# Design review: a minibinder against a Bradyrhizobium tautomerase

The binder covered the N-terminal strand of a tautomerase from an unclassified Bradyrhizobium, the largely hydrophobic helix face beside it, and a basic patch formed nearer the C-terminus. The 91-residue starting design paired its first strand with the target's strand and laid its first helix along the target's helix.

Target sequence: MPEITINMAAGRTDEQKTNMMRDISKALVTHLGVDPEAVVIQINEAPLAHKMKGGKTFVERAAEQKK

Starting binder sequence: SEEEEESEEEEEWKLKVKAMKVVIIYMMLKMKVESIHIDLEDGEELEFTFDEDDPKAIKKNKKEAKKVVKKFLKEEGEEGEELLELLEELQ

The predicted pose of the binder on its target:
């Protein structure tokens, strides 16, 4: 049973996330021939302040990349 | 002629895995996904990590995906065109 875990910061709309999961599921079914009912996808989101990479929160990282 | 059926199935599988990777990379770039981990039933694992710290790496990944899609267009036709349309929507 294909299990897909997606990690991202919060901030996308439900529609954007649903469309992304649907497209990924479709890609697995279309290209790998897996049973659509076997595809399990989970998005793990956290507020930007609750995610850290390299010792900086994603709030801090976003401020550095934009400015 | 060689054992075309076995070789043909392996080449088709490899192309399908490449096509899936292009779609995954496209989605990661579009949605700024940090990582995608896929566990397949046969114990095979695929992991994709988006390096959001390097805009040049993002452009390089787009160019690599375009190159793969163009190769599919020459070899697979319809599947390659579908993937190219997805990549053009990113631009």

None of these binders was made or assayed, and all structures and binding effects were computed. Each variant was built from the running best and compared with it, and every change was to the binder.

## 1. Glu34 to Asp

Glu34, on the binder's first strand, became Asp. The glutamate had a backbone hydrogen bond with target Asn7, rested against target Met8 and formed a salt bridge with target Lys51. Predicted binding was essentially unchanged, so the starting design remained the running best. Asp34 kept these interactions and added packing on target Asn7, suggesting that the shorter acid had enough reach.

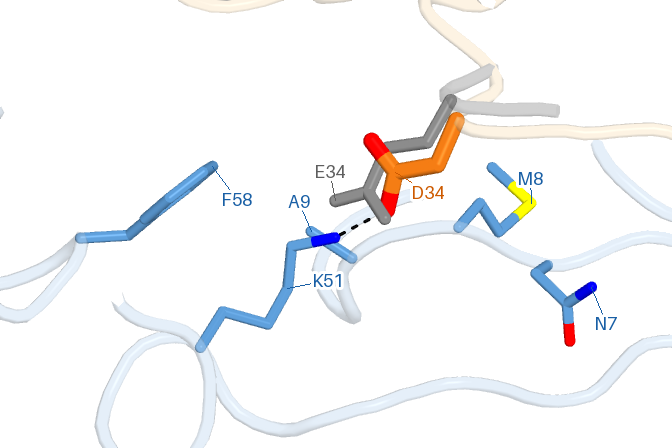
Glu34 to Asp, with the old side chain gray, the new one orange, and target residues including Asn7, Met8 and Lys51 blue. Each close-up shows one of several predicted models, with close polar atoms joined by dashes; the text counts only contacts that most of the models share.

## 2. Ile24 to Val and Glu41 to Ser

This variant changed helix residue Ile24 to Val and strand residue Glu41 to Ser. Binder Ile24 had no persistent target contact, while Glu41 touched target Met1 and Pro2 and hydrogen-bonded to the Met1 backbone. The pair was predicted to weaken binding and was dropped. No reliable binding geometry emerged. Serine may have been too short to hold the target's N-terminus, but either change could have been responsible.

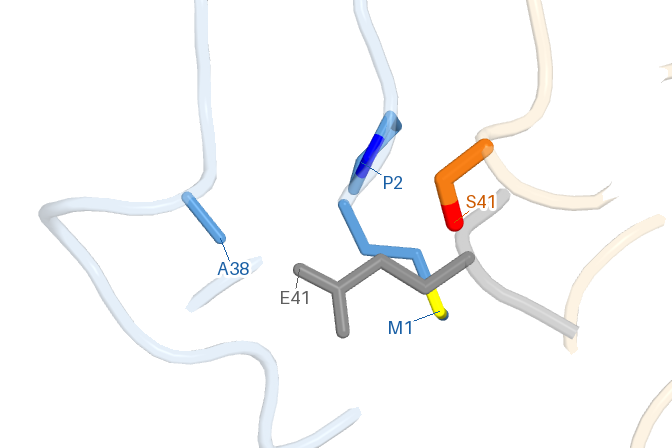
Glu41 to Ser, near target Met1 and Pro2.

## 3. Glu34 to Phe and Ile38 to Tyr

Glu34 to Phe replaced the partner of target Lys51, and Ile38 to Tyr replaced a strand residue packed against target Ile4. Predicted binding was much weaker, and neither change was kept. The binder could not be placed with confidence. Phenylalanine cannot form a salt bridge, and either ring may have crowded the paired strands.

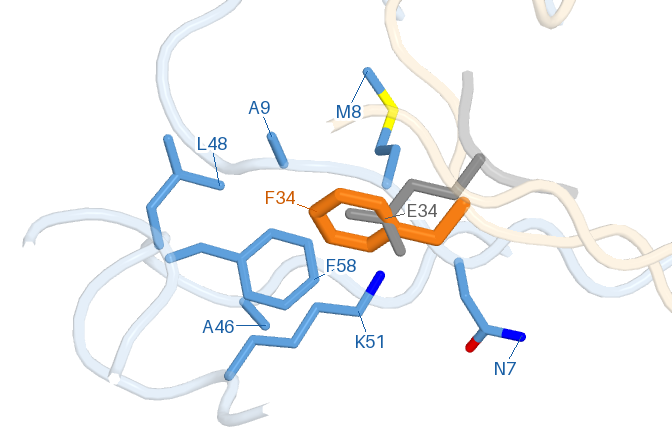
Glu34 to Phe, with target Asn7, Met8, Lys51 and Phe58.

## 4. Ile38 to His and Leu40 to Tyr

On the same strand, Ile38 to His altered the contact with target Ile4, and Leu40 to Tyr enlarged a residue that only grazed target Pro2 and Leu32. These changes were expected to reduce affinity sharply and were discarded. With no dependable model of the complex, the cause was uncertain, though partly polar rings may have fitted poorly where aliphatic side chains had been.

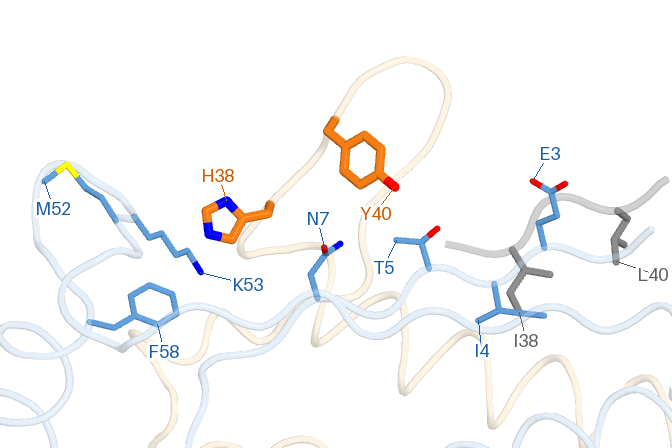
Ile38 to His and Leu40 to Tyr, overlaid on the earlier design's pose, with target Glu3, Ile4 and Thr5.

## 5. Asn61 to Ala

Asn61 to Ala changed a residue in the binder's second helix that had no consistent contact with the target. It was predicted to strengthen binding, and this variant became the running best. Ala61 also stayed off the interface, but binder Glu79 gained packing and a hydrogen bond with target His31. Alanine favors helices more than asparagine does, so the benefit may have come through the binder's own fold.

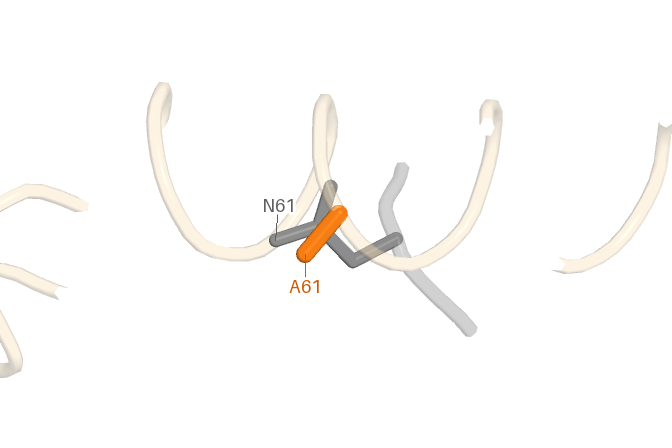
Asn61 to Ala, with no target residue near enough to show.

## 6. Met27 to Lys and Glu34 to Asp

Met27 to Lys changed a helix residue lying on target Met20 and Asp23, while Glu34 to Asp shortened the acid facing target Lys51. Expected affinity stayed about level, and the running best stood. Lys27 formed a salt bridge with target Asp23 but left target Met20, and binder Ile24 lost a contact it had acquired with target Ile24. Asp34 kept its salt bridge. The new charge pair may have offset the lost hydrophobic packing.

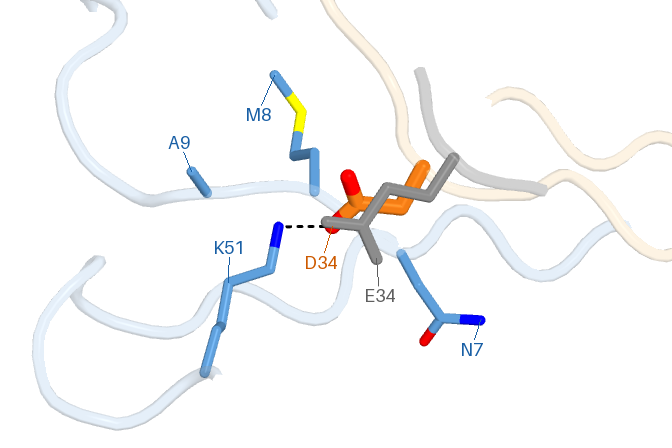
Glu34 to Asp, beside target Asn7, Met8 and Lys51.

## 7. Met20 to Val and Ala65 to Met

Binder Met20, which lay against target Ala27, Leu28, His31 and Leu32, became Val. Ala65, off the interface in the second helix, became Met. Predicted binding was much stronger, and both changes joined Ala61 in the running best.

Val20 still packed on target Leu28, His31 and Leu32, Met65 made no lasting target contact, and binder Glu41 lost its packing on target Pro2. The contacts alone did not explain the gain. Compact valine may have seated the helix better, or methionine may have filled out the binder's core, but neither was tried alone.

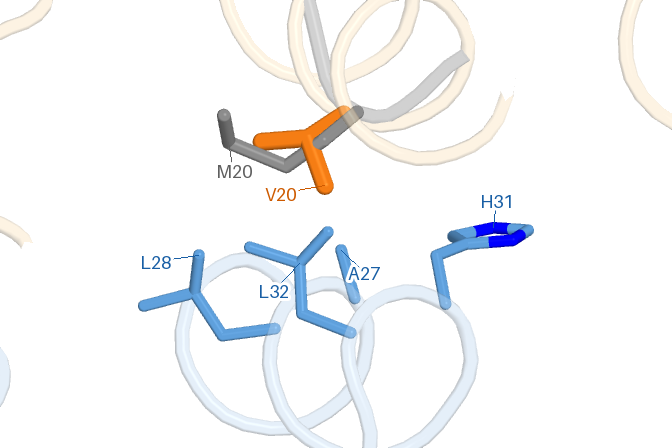
Met20 to Val, facing target Ala27, Leu28, His31 and Leu32.

## 8. Ile38 to Thr

Ile38 to Thr put a smaller, more polar side chain where isoleucine had covered target Ile4. The change was predicted to weaken binding and was not retained. Thr38 still touched target Ile4, while target Ile24 exchanged its contact with binder Ile24 for one with binder Met27. Threonine shares isoleucine's strand-friendly branching, so lost hydrophobic surface was the likelier cause.

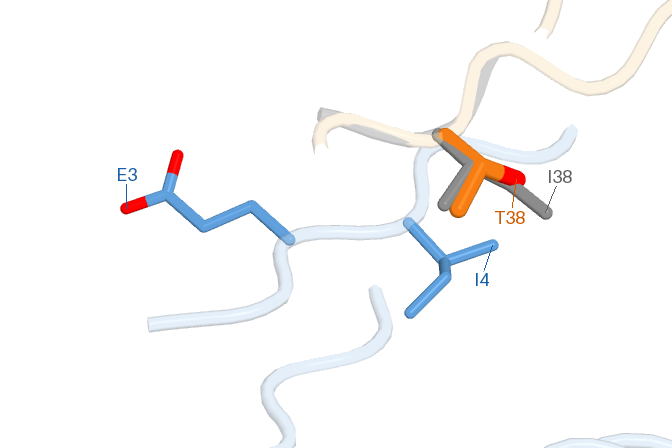
Ile38 to Thr, next to target Glu3 and Ile4.

## 9. Ala19 to Ile

Ala19 to Ile enlarged a helix residue resting on target His31. Predicted binding hardly moved, and the running best kept alanine. Ile19 touched the same histidine, but binder Glu79 lost its hydrogen bond and packing there. The added bulk may simply have traded one interaction for another.

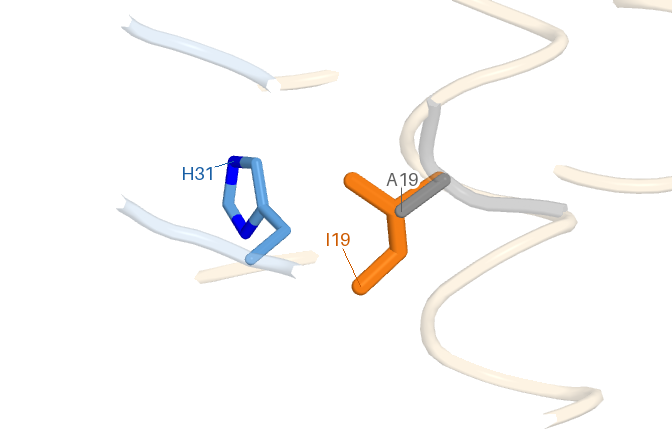
Ala19 to Ile, beside target His31.

## 10. Val20 to His, Glu34 to Asn and Ser35 to Lys

Val20 to His changed the residue against target Leu28, His31 and Leu32. Glu34 to Asn and Ser35 to Lys replaced side chains bonded to target Lys51 and Asn7, respectively. Together they were expected to reduce affinity greatly, and the variant was set aside.

His20 lost target Leu28, Asn34 made a hydrogen bond in place of the salt bridge, and Lys35 packed on target Asn7 without serine's side-chain bond. Backbone pairing survived, and binder Asp53 gained hydrogen bonds to target Lys53 and Gln65. A polar ring on the leucine patch was a plausible cause, though all three changes may have contributed.

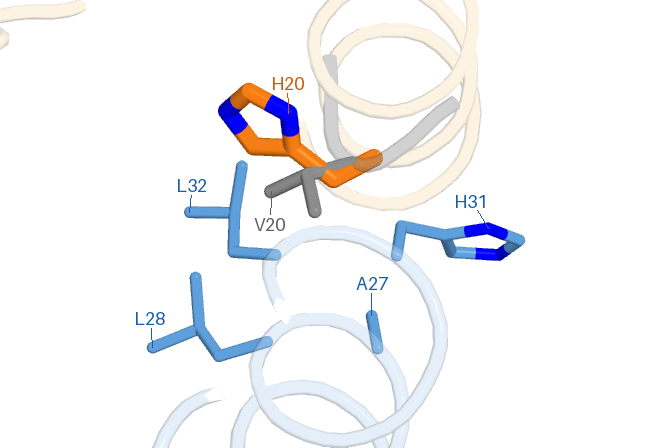
Val20 to His, with target Ala27, Leu28, His31 and Leu32.

## 11. Met31 to Leu, Glu34 to Asp and Asp51 to Ala

Met31 to Leu changed a helix residue nestled among target Met8, Arg12, Gln16, Lys17 and Met20. Glu34 to Asp and Asp51 to Ala changed the salt-bridge partners of target Lys51 and Lys53, respectively. There was little difference in predicted binding, and nothing was carried forward.

Leu31 lost target Met8 and Lys17 but kept its other packing and its backbone hydrogen bond to target Arg12. Asp34 held its salt bridge, while Ala51 had none. The lost contacts appeared dispensable in this combination.

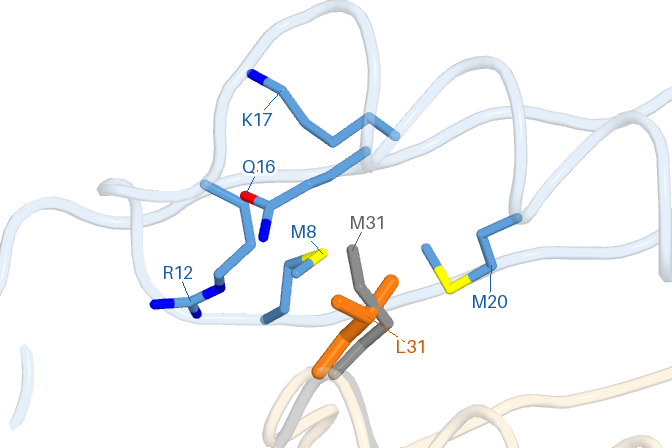
Met31 to Leu, among target Met8, Arg12, Gln16, Lys17 and Met20.

## 12. Lys16 to Pro, Glu34 to Ser and Glu41 to Asp

This variant combined Lys16 to Pro, Glu34 to Ser and Glu41 to Asp, at positions that contacted target His31, Lys51 and Met1, respectively. Predicted binding was weaker, leaving the running best in place.

Each new residue kept that partner, but Ser34 offered a hydrogen bond instead of a salt bridge, and binder Trp13 came away from target Leu32. Binder loop residues 51 to 53 gained contacts with target Lys51 and Lys53. Proline lacks the backbone hydrogen-bond donor a helix needs and may have distorted the first helix, although its effect was not isolated.

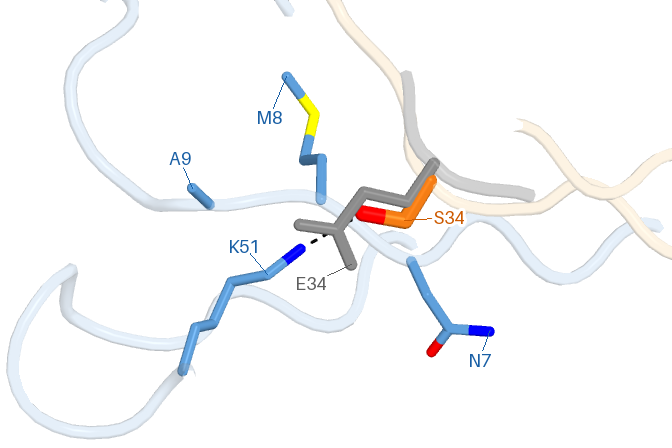
Glu34 to Ser, near target Asn7, Met8 and Lys51.

## 13. Ile36 to Lys

Ile36 to Lys placed a charge at the strand position that packed against target Ile6. This single change was predicted to weaken binding severely and was rejected. The complex no longer had a well-defined arrangement. Lysine would probably have had to bury its charge among hydrophobic side chains.

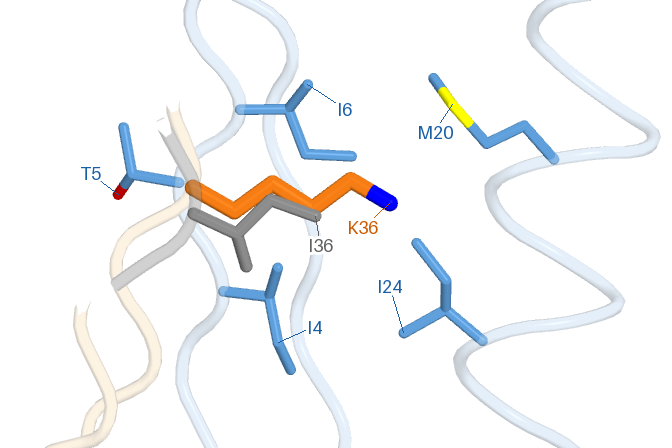
Ile36 to Lys, with target Ile4, Ile6, Met20 and Ile24.

## 14. Met27 to Leu, Glu34 to Asp and Gly77 to Lys

Met27 to Leu changed the residue on target Met20 and Asp23, Glu34 to Asp the partner of target Lys51, and Gly77 to Lys a loop residue with no regular target contact. The combination was expected to enhance affinity and became the running best.

Leu27 kept methionine's contacts and added target Ile24. Asp34 retained the salt bridge but not the packing on target Met8, Lys77 stayed off the interface, and binder Glu79 lost its hydrogen bond to target His31. Since Asp34 alone had been neutral, leucine's broader packing was a reasonable explanation, but an indirect effect of Lys77 remained possible.

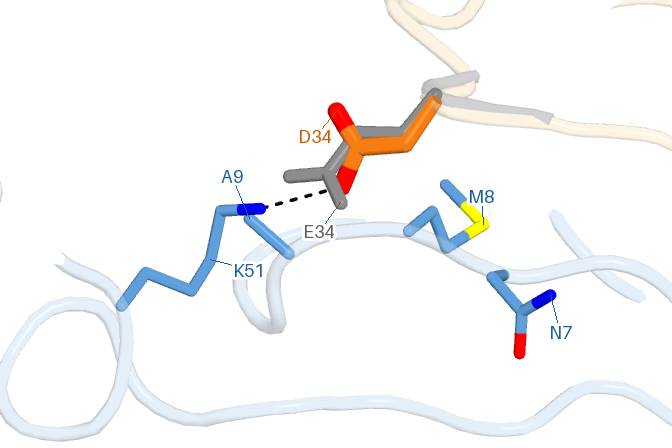
Glu34 to Asp, with target Asn7, Met8, Ala9 and Lys51.

## 15. Lys32 to Ala, Ser35 to Gln and Glu82 to Ile

Lys32 to Ala removed a positive loop charge near target Arg12, Ser35 to Gln lengthened a hydrogen-bond partner of target Asn7, and Glu82 to Ile replaced a third-helix residue that brushed target His31. Predicted binding was comparable, so the changes were not adopted.

Gln35 preserved the hydrogen bonds, Ala32 only skimmed target Arg12, Ile82 made no stable contact, and binder Met31 lost target Lys17. Any relief of charge repulsion was apparently small or offset.

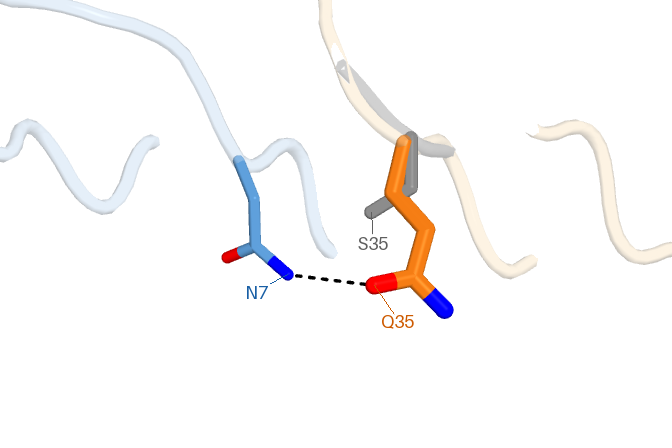
Ser35 to Gln, opposite target Asn7.

## 16. Val20 to Lys

Val20 to Lys introduced a long, charged side chain where valine met target Leu28, His31 and Leu32. Predicted binding was far weaker, and valine was retained. Lys20 made only glancing contact with target Leu32. Binder Trp13 and Leu40 lost their packing on that leucine, and binder Ile24 separated from target Ile24. A charge on this hydrophobic patch seemed to loosen the surrounding interface too.

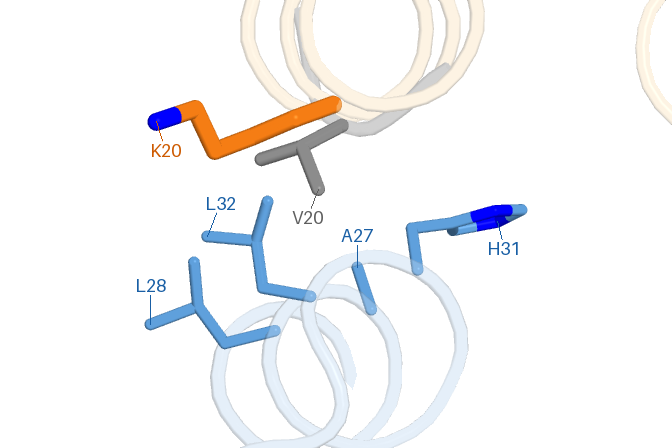
Val20 to Lys, facing target Ala27, Leu28, His31 and Leu32.

## The overall best design

Variant 14 was the overall best, with predicted binding much stronger than that of the starting design. It carried Met20 to Val, Met27 to Leu, Glu34 to Asp, Asn61 to Ala, Ala65 to Met and Gly77 to Lys.

Final binder sequence: SEEEEESEEEEEWKLKVKAVKVVIIYLMLKMKVDSIHIDLEDGEELEFTFDEDDPKAIKKAKKEMKKVVKKFLKEEKEEGEELLELLEELQ

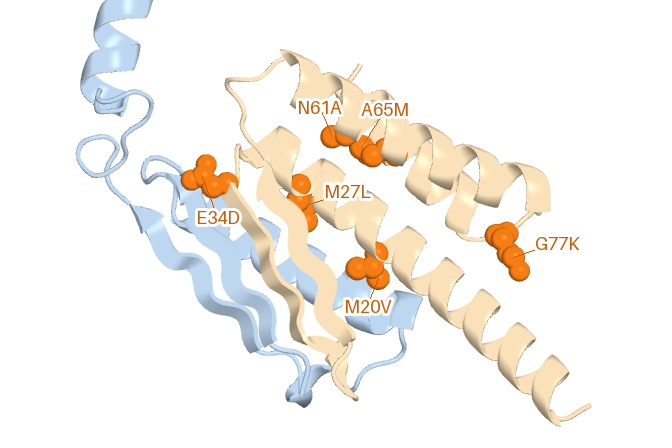
The final complex, with the target pale blue, the binder pale orange, and side chains that differ from the start as orange spheres.

## What this target wants from a binder

The predictions favored a binder strand paired with the target backbone from Glu3 to Asn7, with isoleucines at binder positions 36 and 38 covering target Ile6 and Ile4. Either acid at binder position 34 suited target Lys51.

On the binder's helix, they favored aliphatic side chains, with Val20 against target Leu28, His31 and Leu32, and Leu27 against target Met20 and Ile24, although each arrived with other changes. Binder position 31 accepted Met or Leu, and position 19 Ala or Ile. Away from the interface, alanine was preferred to asparagine at binder position 61.

The clearest things to avoid were lysine at binder position 20 or 36 and, less severely, threonine at 38. Rings at 38, histidine at 20, proline at 16, uncharged residues at 34 and shorter side chains at 41 appeared only in combined variants with weaker predicted binding, so the case against each was less direct.